# Mutations at the interface of a minibinder and a hemerythrin-like protein

The target was a hemerythrin-like domain-containing protein from Nocardia.

Target sequence: MSERDVAMMYAAHDAFRRDLRALTAAPDRERWTQFRTQLSVHHTAEDVVLWPSLRRRGVDARLVEQMAAEHDRIDPLLAQVNRTFDTAGPDAARPTLVALSELLHNHLRHEEQETLPLINDREWSLLDREMRRRIGLRGIRSYYSWLLRDIEGERRRKVLTTIPRPLRLVIS

Starting minibinder sequence: MYDDFTREEYRFLARRFARIYATLEAFGGRSAFDRADLRGWARTLEVIGRRFPEDARRHAPLIREARALR

Backbone model:
């Protein structure tokens, strides 16, 4: 159970890194919208169920504060990209996308190295349930298609193993 | 879903929401995505806040404003 949840988290992190590379190279409203939507689901689920649970267990309170603070530092850049897309167009957002990319890459690495190993099975279940609630039935195909975008061969097959079998049929 | 929340965890979440809201306000315009995101946060805080009415009252004006975003 937790092995699949860990693999899903890394798949999502890889998708974020993929999108940041693509967006900094060629800013695009459609890719930005999908990236921003999926990042919101991911970070909000962490804020709502994961950080409170880690804090409640007394697991490294300083680390939890750092994770939450990193989300706070990312938010202004997200808002700035949104505004720039609306007022000046995608290409004008490139400097902000570069800054966002640097900050988010560091955050994902910090989370992978320090936080993910501390998450227990119950917390993985809480996070999965909260993300599914926010994705909803109508968003499931979009979410898994986003995870699988631009990957082929063995990497694609590995990501597919993290997806529940009934859902694989809808996506393939 | 949120049965295990403590008052301190609610306060932590409410402060996070307030910072998100202030950030989006500072950038002047709230996109359709941002408005929907703030509505989702407000709905979550209303559900959890039923257990903490004094704290929920403190944040009620902001929550109401966010719920009204279109």
């Amino acid at each position: 159970m937790s092995e699949r949840d860990v693999a899903m988290m890394y798949a999502a992190h890889d998708a974020f890194r993929r999108d940041l590379r693509a967006l900094t190279a060629a800013p695009d409203r459609e890719r930005w919208t999908q990236f921003r939507t999926q990042l919101s689901v991911h970070h909000t689920a962490e804020d709502v169920v994961l950080w409170p649970s880690l804090r409640r267990r007394g697991v490294d309170a300083r680390l939890v504060e750092q994770m939450a603070a990193e989300h706070d530092r990312i938010d202004p850049l997200l808002a700035q990209v949104n505004r720039t897309f609306d007022t000046a167009g995608p290409d004008a957002a490139r400097p902000t996308l570069v800054a966002l990319s640097e900050l988010l890459h560091n955050h994902l690495r910090h989370e992978e190295q320090e936080t993910l190993p501390l998450i227990n099975d119950r917390e993985w279940s809480l996070l999965d349930r909260e993300m599914r609630r926010r994705i909803g039935l109508r968003g499931i195909r979009s979410y898994y298609s986003w995870l699988l975008r631009d990957i082929e061969g063995e990497r694609r097959r590995k990501v597919l193993t993290t997806i529940p079998r009934p859902l694989r049929l809808v996506i393939s | 879903m949120y049965d295990d929340f403590t008052r301190e965890e609610y306060r932590f979440l409410a402060r996070r929401f307030a910072r998100i809201y202030a950030t989006l306000e500072a950038f002047g315009g709230r996109s359709a995505f941002d408005r929907a995101d703030l509505r989702g946060w407000a709905r979550t805080l209303e559900v959890i806040g039923r257990r903490f009415p004094e704290d929920a009252r403190r944040h009620a004006p902001l929550i109401r404003e966010a719920r009204a975003l279109r």

All structures and outcomes described here were predicted by computation, and none was checked by experiment.

## The first helix and the acidic patch around target D72

The first trial introduced R16N into the binder's first helix. R16 lay against target D47 and H71 and formed salt bridges with target D47, D72 and D75. The mutation was predicted to be strongly deleterious and was dropped. The variant could not be placed reliably on the target, probably because a short, neutral asparagine could neither span this acidic cluster nor offset its charge.

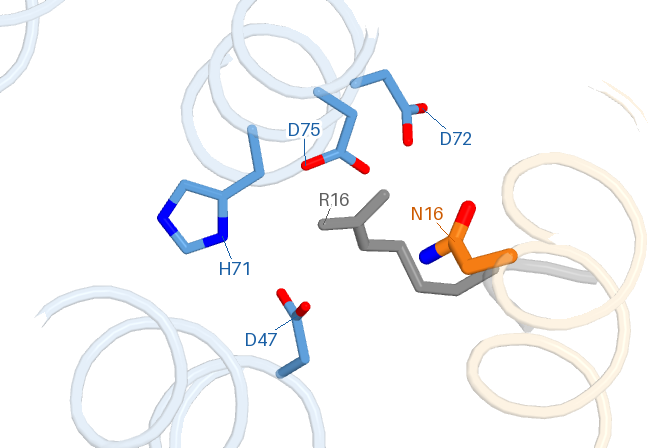
Binder R16N, overlaid on the earlier design's pose, with the old side chain in gray, the new one in orange and target D47, H71, D72 and D75 in blue. These views use one predicted model apiece and draw its polar contacts as dashes; the text goes by what most predictions agree on, which may be fewer bonds.

The next trial combined M1Y with R16Q. M1, in the binder's N-terminal loop, rested on target R129 and R133, while R16 engaged the acidic cluster. This variant was expected to be a much weaker binder than the starting design, and it had no dependable bound arrangement. Glutamine is longer than asparagine but also uncharged, so losing the arginine plausibly explained both results, although M1Y may have contributed here.

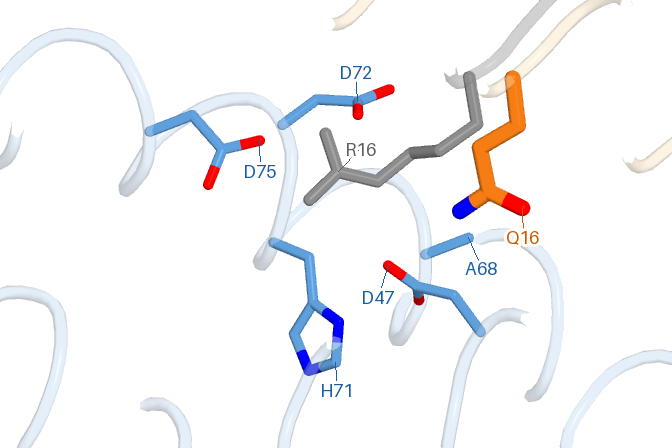
Binder R16Q with target D47, A68, H71, D72 and D75.

R19Y and T44F were then made together. Binder R19 formed a salt bridge with target D72, and binder T44, in the second helix, touched target V48 and hydrogen-bonded to target R134. The pair was predicted to diminish binding sharply and was discarded. No convincing complex emerged. Lost polar contacts or crowding by the new rings could have been responsible, and the two mutations' effects could not be separated.

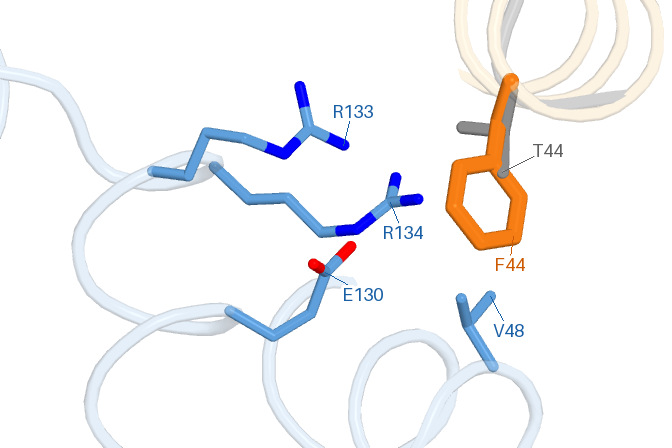
Binder T44F, overlaid on the earlier design's pose, with target V48, E130, R133 and R134.

Another trial paired E9Y with R19N, both in the first helix. E9 lay against target P52 and formed a salt bridge with target R56, while R19 paired with target D72. The combination was predicted to weaken binding, so the starting design was retained. Y9 touched target P52 and R55 and hydrogen-bonded to the backbone of target D47, but N19 had no lasting partner. Neighbouring contacts also shifted, with binder L13 leaving target V48 and binder T23 leaving target P76. The new contacts apparently did not compensate for the lost charge pairs.

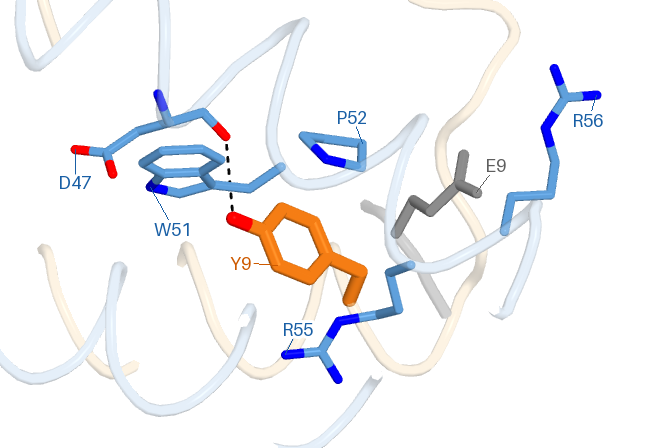
Binder E9Y with target D47, W51, P52, R55 and R56.

## The N-terminal loop and the helical faces

Y2D altered the binder's N-terminal loop, where Y2 nestled against target V48, V49 and E130 and hydrogen-bonded to target E130 and R133. The mutation was predicted to weaken binding greatly and was not kept. The variant's position on the target was uncertain. Aspartate removed the ring that covered the valines and would have brought a negative charge near target E130, either of which could have been costly.

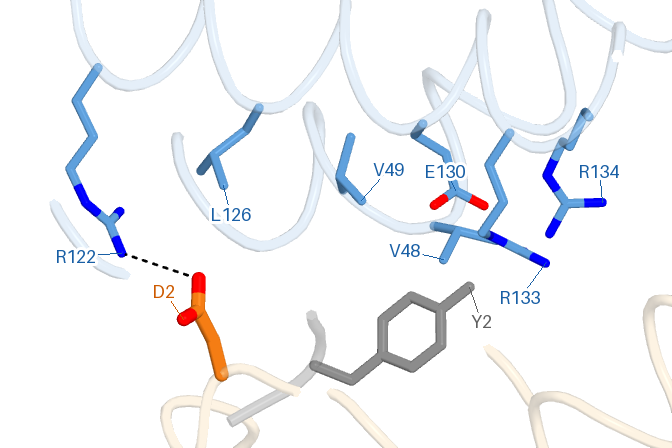
Binder Y2D with target V48, V49, R122, L126, E130, R133 and R134.

In the first helix, L24I replaced a leucine that only grazed target A79. It was predicted to be beneficial, and the variant became the best design so far. I24 made no persistent contact with the target, so the contacts did not explain the gain.

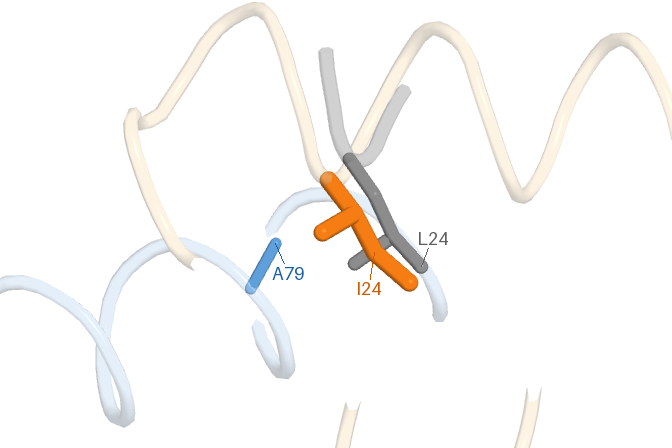
Binder L24I with target A79.

F27L and D34S were tried on this new background. Binder F27 lay across target P76, A79 and Q80, with a backbone hydrogen bond to target R83, and binder D34 made only marginal contact with target N82. The result was expected to be a weaker binder, and neither mutation was retained. L27 kept the hydrogen bond and touched target A79, Q80 and R83, while S34 brushed target A79 and N82. Among several changes farther away, binder L13 lost its packing against target V48, as did binder R16 against target D47. The cost may have come from either mutation or from this wider rearrangement.

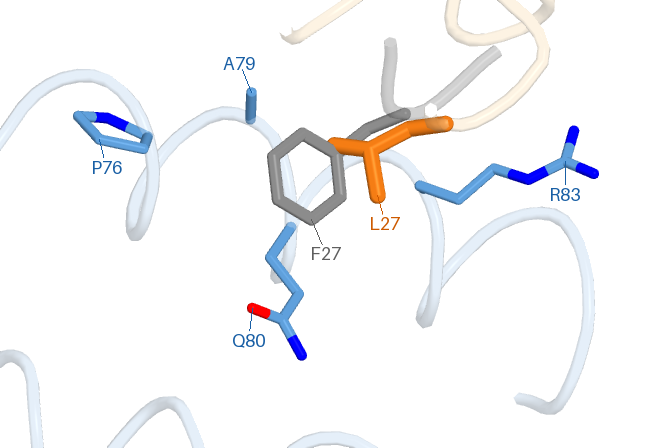
Binder F27L with target P76, A79, Q80 and R83.

W41Y changed a second-helix tryptophan that covered target T44, D47 and V48. It was predicted to be highly deleterious and was set aside. Y41 reached only target T44, and binder F33 lost contact with target S40, although binder D37 gained a salt bridge with target R36. The smaller ring probably could not cover the surface occupied by the broad indole.

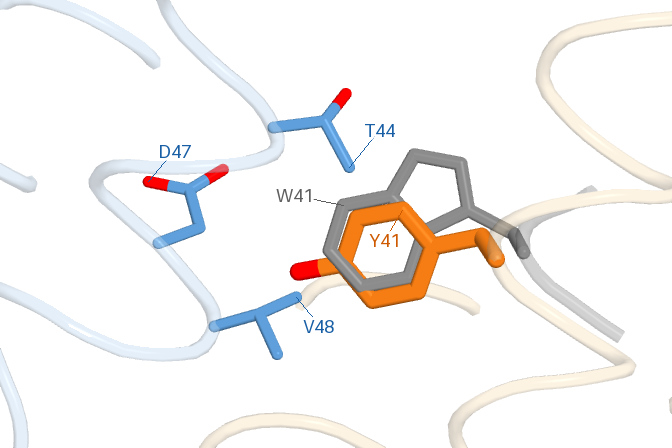
Binder W41Y with target T44, D47 and V48.

The following trial combined F5H with F27N. F5, in the binder's loop, sat against target V48 and P52, and F27 lay across target P76, A79 and Q80. Together the mutations were predicted to boost binding, and both joined L24I in the best design so far. H5 stayed against target P52 and added a hydrogen bond to the backbone of target V48, whereas N27 touched only target A79. The new hydrogen bond was a plausible source of the gain, but neither mutation was tested alone.

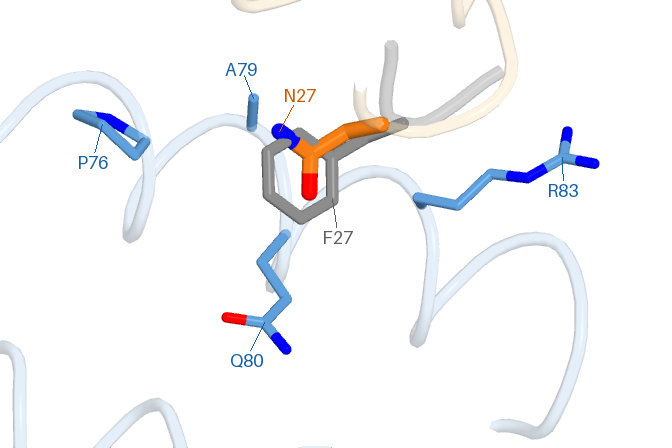
Binder F27N with target P76, A79, Q80 and R83.

## The surface around target V48 and R134

L13F was next paired with R19N. Binder L13 touched target V48, and binder R19 held its salt bridge with target D72. This variant was expected to be a far weaker binder than the best design so far and was dropped. F13 contacted target D47 and V48, N19 again lacked a stable partner, and binder Y2 lost contact with target V49. Every variant lacking R19 had fared poorly, suggesting that its salt bridge mattered, but each carried a second mutation. Here the bulkier F13 may also have disturbed the loop.

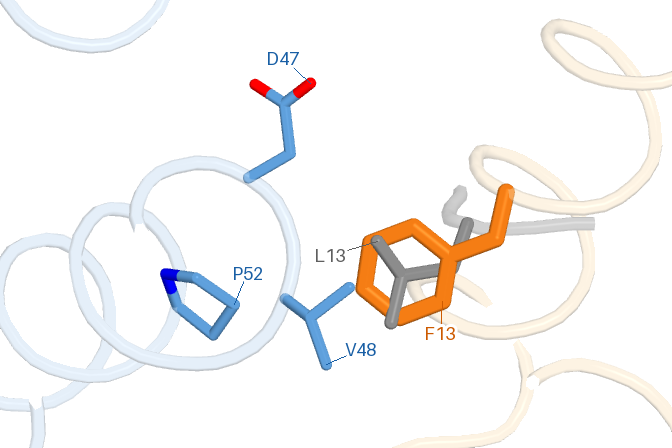
Binder L13F with target D47, V48 and P52.

G40D added a side chain to the second helix, where the glycine had scarcely reached target R134. The mutation was predicted to be neutral and was not carried forward. D40 formed a salt bridge with R134, but the cost of drawing the charged groups out of water may have cancelled its benefit.

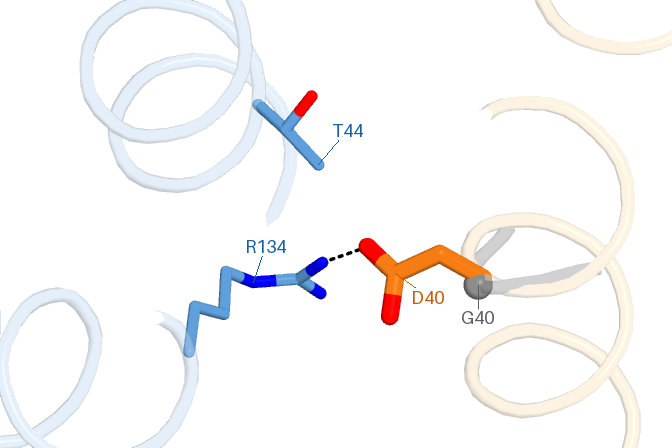
Binder G40D with target T44 and R134.

Y2S revisited the loop tyrosine, which still covered target V48 and V49 and hydrogen-bonded to target E130 and R133. It was predicted to diminish binding severely and was rejected. S2 made no sustained contact with the target. Serine is uncharged, so repulsion alone could not account for the results at this position, and a hydroxyl on so short a side chain seemed insufficient.

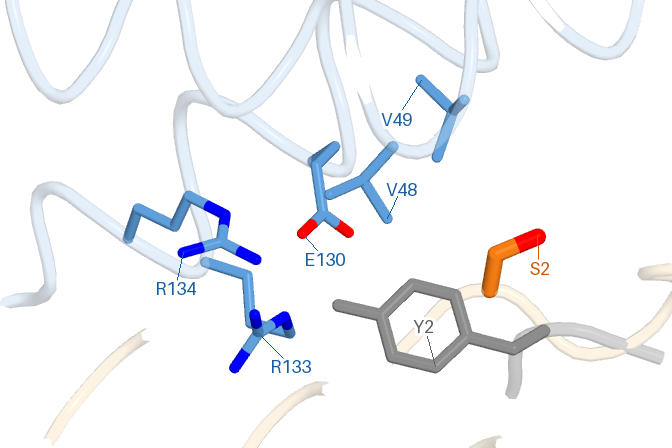
Binder Y2S with target V48, V49, E130, R133 and R134.

Y2I placed a branched, nonpolar residue at the same site beside the target valines. This too was predicted to be strongly deleterious, and Y2 was retained. I2 did not settle against the target, and binder M1 lost contact with target R133, although binder H5 gained packing against target V48. Taken together, the substitutions suggested that the site depended on tyrosine's combination of reach, ring surface and hydrogen bonding.

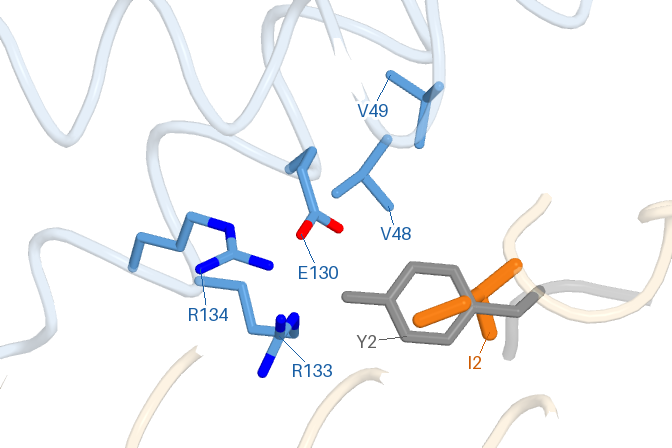
Binder Y2I with target V48, V49, E130, R133 and R134.

## The sites at target R56 and R36

E9D shortened the first-helix glutamate that rested on target P52 and formed a salt bridge with target R56. The mutation was predicted to strengthen binding and was added to the best design so far. D9 preserved those contacts and gained a salt bridge with target R55. Elsewhere, binder R19 gained packing against target D72, while binder H5 left target P52 and binder D4 lost a backbone hydrogen bond with target R56. The shorter side chain probably placed its charge where the adjacent arginines could share it, an arrangement unavailable to the tyrosine tried earlier.

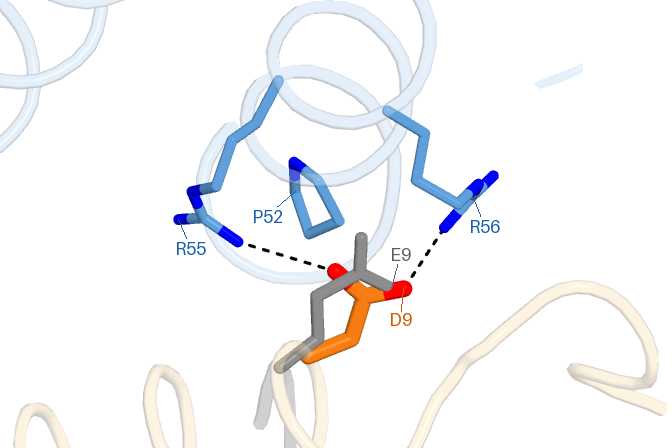
Binder E9D with target P52, R55 and R56.

F33H replaced a second-helix phenylalanine that lay against target R36, T37 and S40. Its predicted effect was neutral, so F33 stayed. H33 touched only target R36 but also hydrogen-bonded to it, which may have balanced the lost packing.

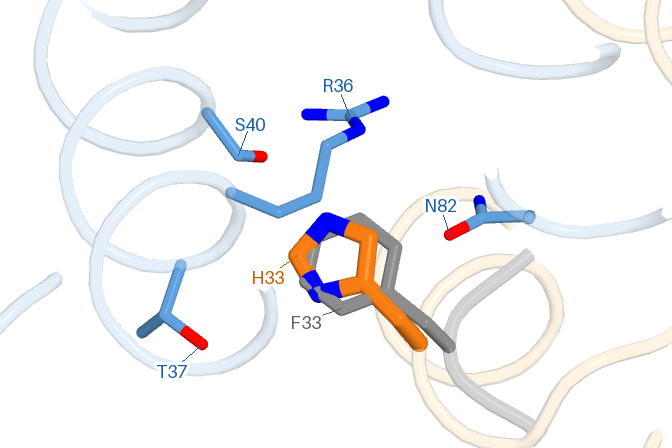
Binder F33H with target R36, T37, S40 and N82.

## The interface as a whole

The best design overall carried F5H, E9D, L24I and F27N. It was expected to be a much stronger binder than the starting design, and its interface was modelled with confidence.

Final minibinder sequence: MYDDHTREDYRFLARRFARIYATIEANGGRSAFDRADLRGWARTLEVIGRRFPEDARRHAPLIREARALR

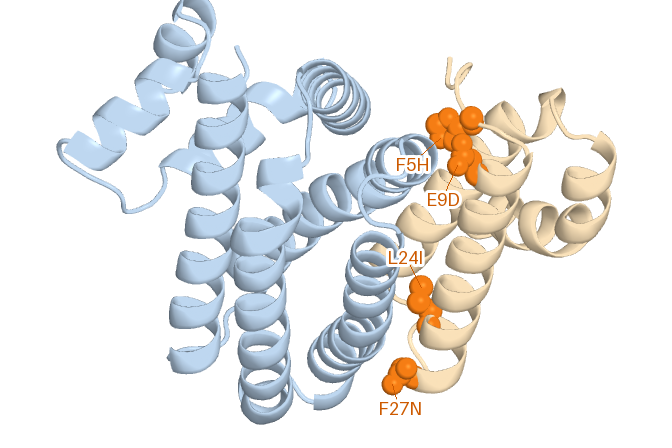
The final complex, with the target in pale blue, the binder in pale orange and the side chains that differ from the start as orange spheres.

The predictions favored a binder anchored by arginine at position 16, facing target D47, D72 and D75; tyrosine at position 2, spanning target V48, V49, E130 and R133; and tryptophan at position 41, covering target T44, D47 and V48. They also favored aspartate at position 9, beside target R55 and R56, and isoleucine at position 24, for reasons the contacts did not reveal. Histidine at position 5 and asparagine at position 27 were favored as a pair. Arginine at position 19, opposite target D72, appeared worth keeping, though that evidence came only from double mutants.

Position 33 accepted either phenylalanine or histidine, and an added salt bridge at position 40 brought no predicted gain. The changes to avoid, according to the predictions, were removing the binder's positive charges opposite the acidic patch and replacing binder Y2 or W41 with smaller side chains.